Mutations in a nanobody designed against a glyoxalase/fosfomycin resistance/dioxygenase domain-containing protein

Target sequence: MSKPETVDEKQAAPMAPFHLAVPVHSMKEAKHFYGTILALQEGHGTTQYQIYNMWGHQLVIHDAGPTYRCLDLPVAHDEIPMPHFGVCLSVPEFQWLAKHLTTQRVTFHIKPHVRYEGTHGEQWKMFLKDPSGNNLEFKALRDATKLLAKYDV

Starting nanobody, numbered sequentially along the chain: QVQLVESGGSLVQPGGSLRLSCAASGRTFILNATGWFRQAPGKEREFVAAIRLGGGTKNYADSAKGRFTLSRDNTKNTVYLQMNSLKPDDTAVYYCAALILNLPVSVEEHYLYWGQGTQVTVSS

This is the structural model for those sequences.
Amino acid sequence: MSKPETVDEKQAAPMAPFHLAVPVHSMKEAKHFYGTILALQEGHGTTQYQIYNMWGHQLVIHDAGPTYRCLDLPVAHDEIPMPHFGVCLSVPEFQWLAKHLTTQRVTFHIKPHVRYEGTHGEQWKMFLKDPSGNNLEFKALRDATKLLAKYDV
Amino acid sequence: QVQLVESGGSLVQPGGSLRLSCAASGRTFILNATGWFRQAPGKEREFVAAIRLGGGTKNYADSAKGRFTLSRDNTKNTVYLQMNSLKPDDTAVYYCAALILNLPVSVEEHYLYWGQGTQVTVSS
Repeated sequence: MSKPETVDEKQAAPMAPFHLAVPVHSMKEAKHFYGTILALQEGHGTTQYQIYNMWGHQLVIHDAGPTYRCLDLPVAHDEIPMPHFGVCLSVPEFQWLAKHLTTQRVTFHIKPHVRYEGTHGEQWKMFLKDPSGNNLEFKALRDATKLLAKYDV
Repeated sequence: QVQLVESGGSLVQPGGSLRLSCAASGRTFILNATGWFRQAPGKEREFVAAIRLGGGTKNYADSAKGRFTLSRDNTKNTVYLQMNSLKPDDTAVYYCAALILNLPVSVEEHYLYWGQGTQVTVSS
């Protein structure tokens, strides 16, 4: 039973979960990456697909056959791999995850780092590749409530 | 993104019982498990018990087995720790914590979210 609370009046409402399906070239290798290396909770699955809980969003990997590979597209500045997907975390959650993945000796495509530290534009980022070359980005903004903020800087 | 609040800690006599509550709010759907840890004065924090929220699997430290029981009320996003046959050695601050990845539940470093703690005192 919920009551009005003065402290909780600032709590943001949960956003609806995002859903993403991505192809993979090997269900065995992908399940190892998403379910063991990233340790995402598995939902329903068959031999042809597997659902994962990705910070409350639904990620589905689908068997696309052994020749599938995600080809990186040239991206201008900073050589950001495209396409990519992931979640925007709080800074403490990002730092925790980065430490965990480092302890697991994950190979980062782009190592965890901070940009614009100490400014309103402060961002934390890291990139991984799954076994098929699909790109994952985990990022954090200094203020998570500003997900859609516009900057003049 | 998730807040945890413990309640139910108090002073009890040896052999008594208490029920601790851990209420979760915020983005609770990201949680994989809720665990209980405790820290006695001058000691390191130690695992007590944990429940996986998806399947209900329960894990207990040896010191808790047979005396402590986990339960939950999903409609209130609340996990309970029923503590029976309490001993002076159970005196501690009890913390609830939550992890979001499918990792072993007895490892403190796997928990990202923590409550502020509730004091349990078993005095003879």

All structures were modeled, and every effect on binding is a prediction drawn from them, not a measurement.

The first candidate changed Y to D at position 113, in the binder's CDR3, where the tyrosine hydrogen-bonded to E93 on a target helix. With this mutation, the binder was predicted to grip the target worse. D113 found no lasting partner, and binder I100 and L103 lost contact with target W55 and H100, respectively. Aspartate was probably too short, and its charge would not suit a glutamate neighbor.

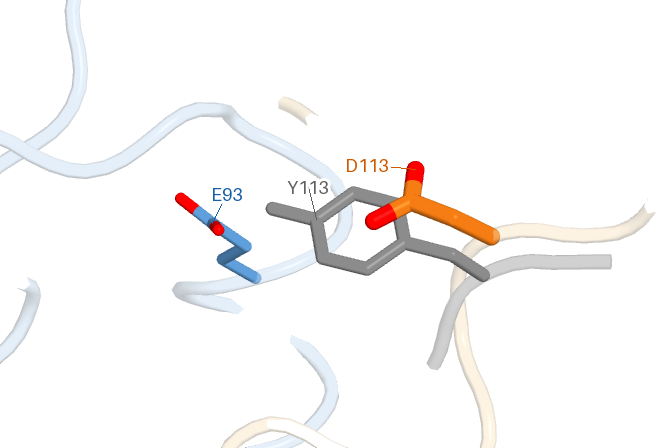
Y to D at position 113 near target E93, with the old side chain gray, the new one orange and target residues blue. Only one of the repeated predictions is pictured each time, with dashes for its possible hydrogen bonds; the text follows the consensus of the predictions, so the two can differ.

The next candidate changed the same E93-bonded residue from Y to N. Binding was evaluated for this mutation, which hurt it in the model. N113 made no stable contact, and the same neighboring contacts disappeared. Because asparagine is neutral, the loss of tyrosine's reach or ring explained both results better than charge did. The starting design remained the parent.

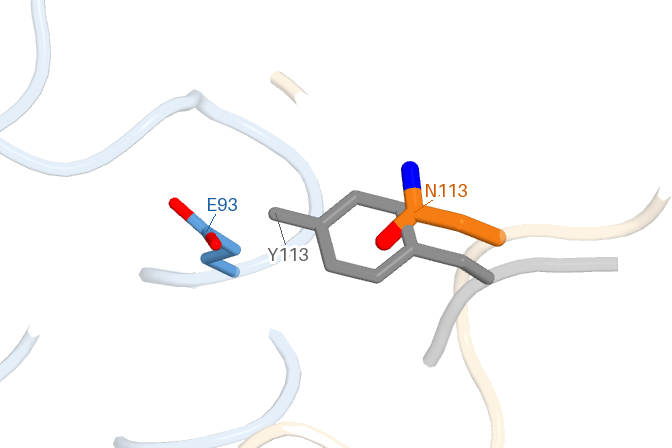
Y to N at position 113, with target E93.

In CDR1, F to A at position 29 removed a ring that lay against target loop residues P14 and G56. With it applied, binding was presumably maintained. A29 only grazed target N53, suggesting that the ring contributed little. The parent was kept, as it was after every tie.

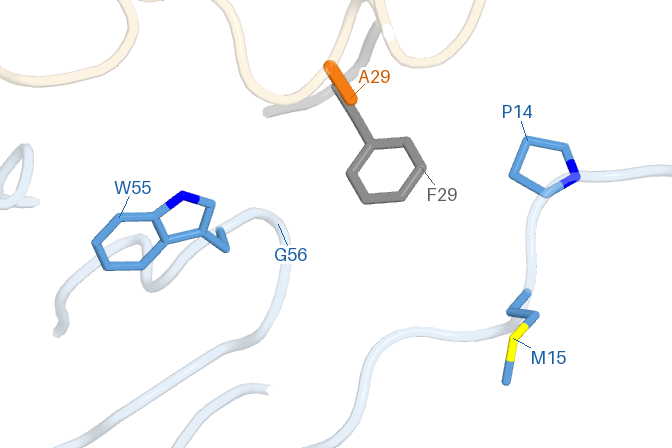
F to A at position 29, with target P14, M15, W55 and G56.

Also in CDR1, G to R at position 26 replaced a residue with no regular target contact. The binder was predicted to grip about as well as the parent. R26 made no lasting contact either, while binder R27 lost its hydrogen bond to the backbone of target W55 and binder I100 lost contact with W55. Those interactions appeared dispensable here.

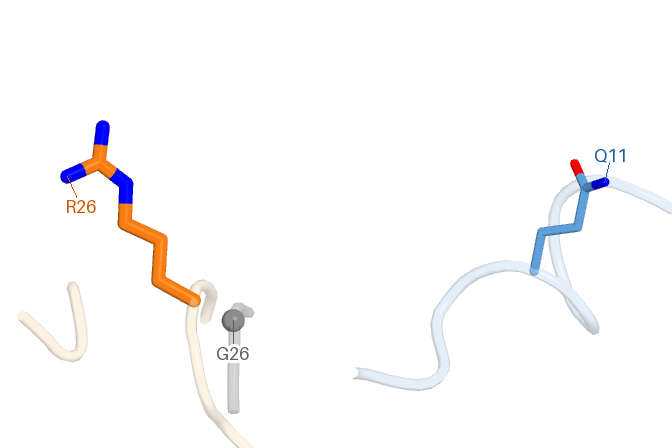
G to R at position 26, with target Q11.

One candidate combined F to Y at position 29 with three CDR3 mutations: L to F at 103, P to R at 104 and H to Y at 110. In the parent, F29 met target P14 and G56, L103 met A39 and H100, P104 had no steady partner, and H110 brushed W96. The combination hurt computed binding and was dropped. Y29 kept the old contacts, F103 added target W96, Y110 settled against W96, and R104 stayed free, while binder I100 lost W55. These contacts did not explain the decline, and no single mutation could be blamed.

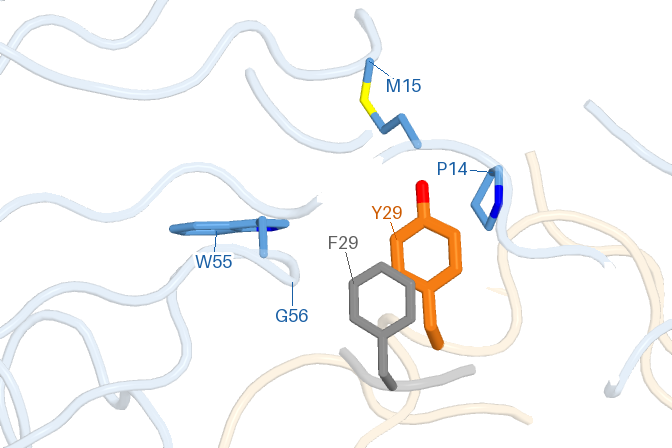
F to Y at position 29, with target P14, M15, W55 and G56.

Y to Q at position 111 altered a CDR3 residue that only skimmed target W96. With it applied, predicted binding was greatly reduced, and the candidate was discarded. The binder could no longer be placed reliably on the target. So light a contact could hardly account for this; the ring may instead have supported the shape of CDR3.

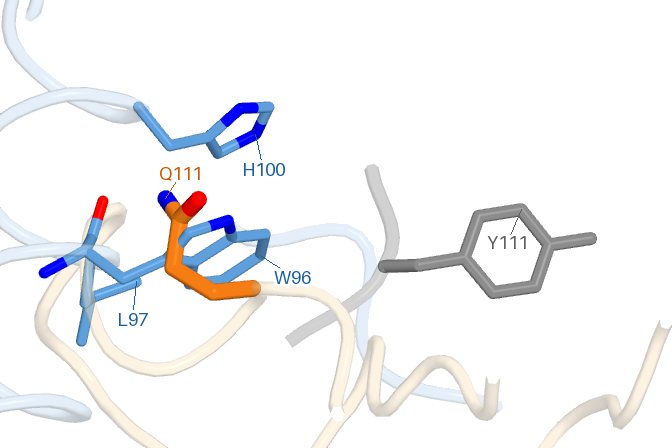
Y to Q at position 111, overlaid on the parent's pose, with target W96, L97 and H100.

G to E at position 26 again replaced the CDR1 glycine that lacked a target partner. The modeled grip was about the same. E26 did not engage the target, and binder R27 again lost its bond to W55. Tolerance of either charge suggested that this position lay outside the working interface.

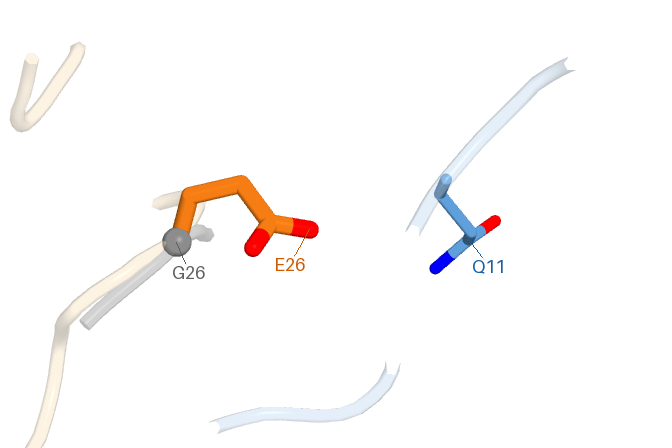
G to E at position 26, with target Q11.

In CDR2, G to Y at position 54 replaced a residue in faint contact with target loop residue Q41. This mutation helped predicted binding, and the candidate became the parent. Y54 rested against Q41, probably covering surface that glycine, with no side chain, had left open. Binder R27 gave up its bond to W55 and, in this new parent, formed a salt bridge with target E93.

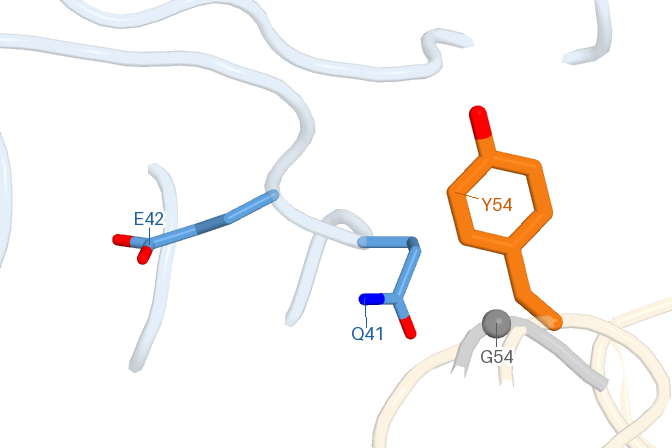
G to Y at position 54, with target Q41 and E42.

The following candidate carried R to K at position 27, F to Y at 29, L to G at 103 and H to L at 110. The old residues had supplied, in order, the E93 salt bridge, packing against target P14 and G56, packing against A39 and H100, and a light touch on W96. With these applied, binding was expected to be sharply reduced, and the parent stayed. No dependable bound arrangement emerged. Glycine at 103 may have both removed hydrophobic surface and loosened CDR3, but its effect was not isolated.

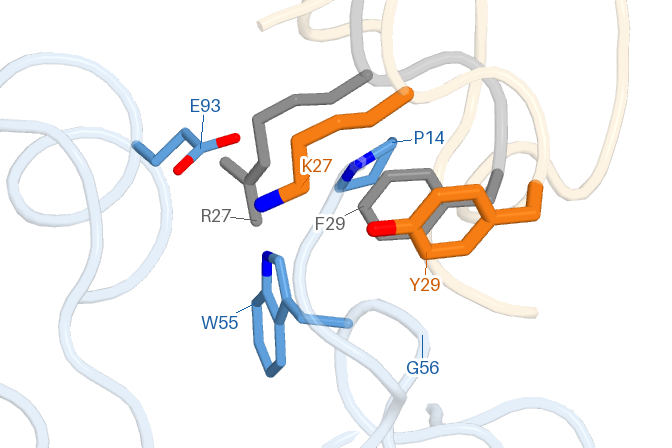
F to Y at position 29 and R to K at position 27, with target P14, W55, G56 and E93.

I to L at position 100 rearranged a CDR3 side chain that leaned on target W55. The binder was predicted to hold the target about as well as before. L100 lay against target E93 instead, apparently trading one modest contact for another.

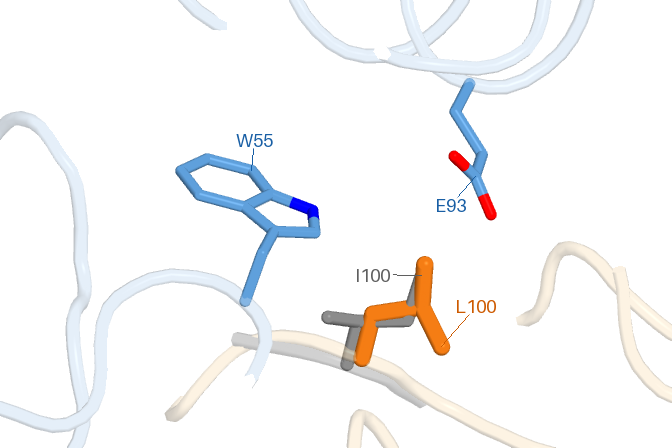
I to L at position 100, with target W55 and E93.

I to V at position 100 shortened that same W55-facing residue. In the model, this neither helped nor hurt binding, leaving the parent unchanged. V100 still reached W55, and binder Y113 gained packing against target E93. The position seemed to accept various branched aliphatic side chains.

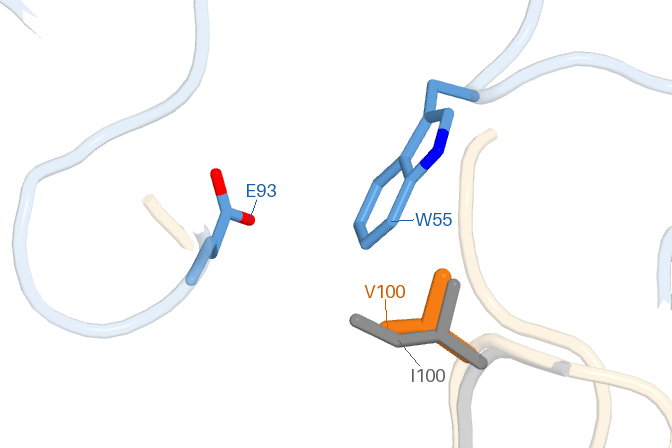
I to V at position 100, with target W55 and E93.

Another candidate joined F to Y at position 29, T to M at 34 in CDR1, I to V at 100 and H to Y at 110. Beforehand, F29 touched target P14 and G56, T34 had no stable partner, I100 touched W55, and H110 grazed W96. With this set applied, binding was presumably enhanced, and all four mutations passed into the new parent. Y29 retained G56, M34 made no steady contact, V100 retained W55, and Y110 lightly met target W96 and H100. The contacts offered no clear reason for the gain. Valine alone had been neutral, and both tyrosines had appeared in a weaker candidate, so the credit stayed with the set.

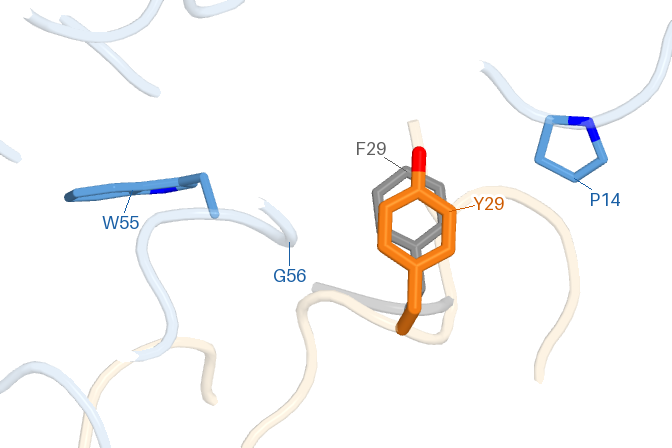
F to Y at position 29, with target P14, W55 and G56.

L to Y at position 101 altered a CDR3 residue nestled among target A39, W55 and W96. This binder was predicted to grip worse and was not kept. Y101 retained those partners and hydrogen-bonded to W55, while binder Y29 gained a backbone hydrogen bond to target N53. However, binder V100 lost W55, and binder L112 shifted from target W96 to P92. The larger ring probably crowded a site that fitted leucine, outweighing the new bonds.

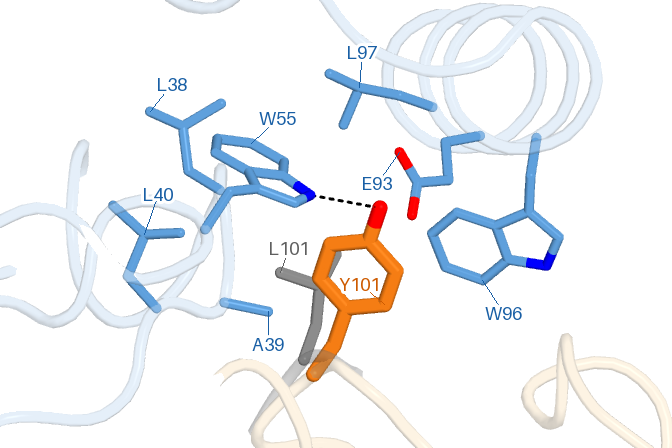
L to Y at position 101, with nearby target residues including A39, W55 and W96.

L to F at position 112 changed a CDR3 residue lying against E93 and W96 on the target helix. The mutation helped computed binding, and this candidate became the parent. F112 preserved both contacts and extended to target P92. There was apparently room here for a broad ring to cover more of the helix.

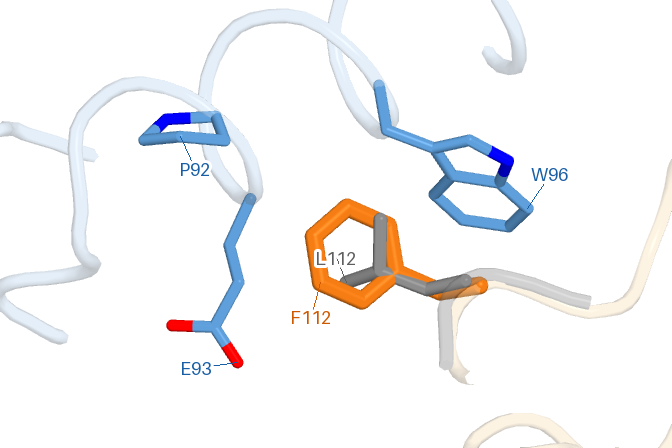
L to F at position 112, with target P92, E93 and W96.

P to R at position 104 replaced a CDR3 residue without a steady target contact. With it applied, binding was presumably maintained, and the parent was retained. R104 also had no lasting partner. Its neutrality hinted that L to F at 103 had burdened the earlier combination containing both, although the backgrounds differed.

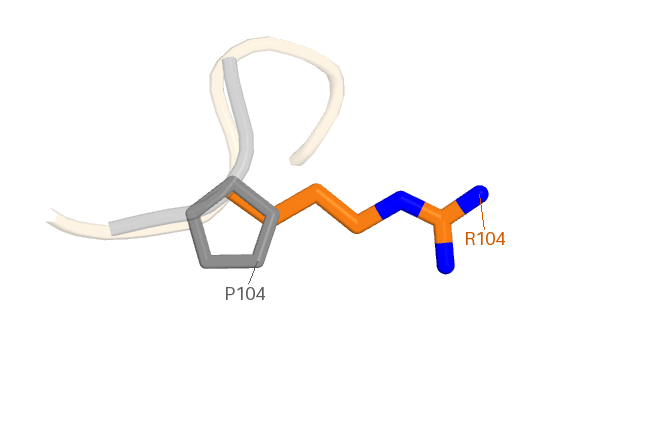
P to R at position 104, with no target residue near enough to be drawn.

The best design therefore carried Y29, M34, Y54, V100, Y110 and F112. It was predicted to bind far better than the starting nanobody, with a confidently modeled interface.

Final sequence: QVQLVESGGSLVQPGGSLRLSCAASGRTYILNAMGWFRQAPGKEREFVAAIRLYGGTKNYADSAKGRFTLSRDNTKNTVYLQMNSLKPDDTAVYYCAALVLNLPVSVEEYYFYWGQGTQVTVSS

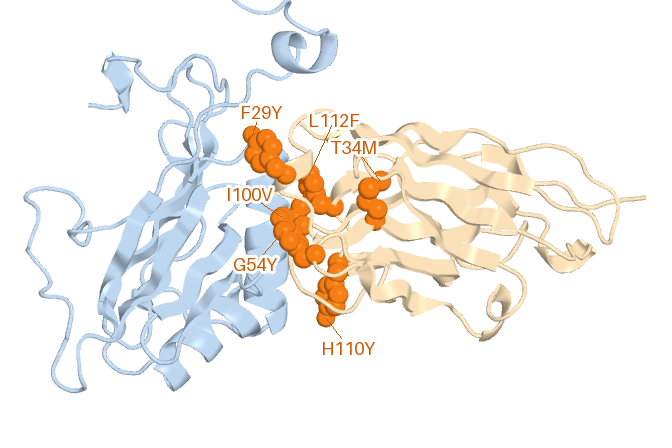
The final complex, with the target pale blue, the binder pale orange and side chains that differ from the start as orange spheres.

For this target, the predictions favored a largely hydrophobic CDR3 spanning the helix that bears P92, E93, W96 and H100 and the loop residues A39 and W55. Within the binder, they favored leucine at 101 among target A39, W55 and W96, a branched aliphatic residue at 100, phenylalanine at 112 along the helix, and tyrosine at 113 to reach E93. Tyrosine was also preferred at 111, perhaps for loop shape, and at 54 against target Q41. The final model retained binder L103 against A39 and H100, a backbone hydrogen bond from N102 to A39, I30 against W55, and a hydrogen bond from N32 to Q41, although none of these residues was mutated alone. Binder positions 26, 29 and 104 tolerated the single mutations tried. The predictions argued against short polar residues at 113, glutamine at 111, tyrosine at 101 and, less certainly, replacing the leucine at 103.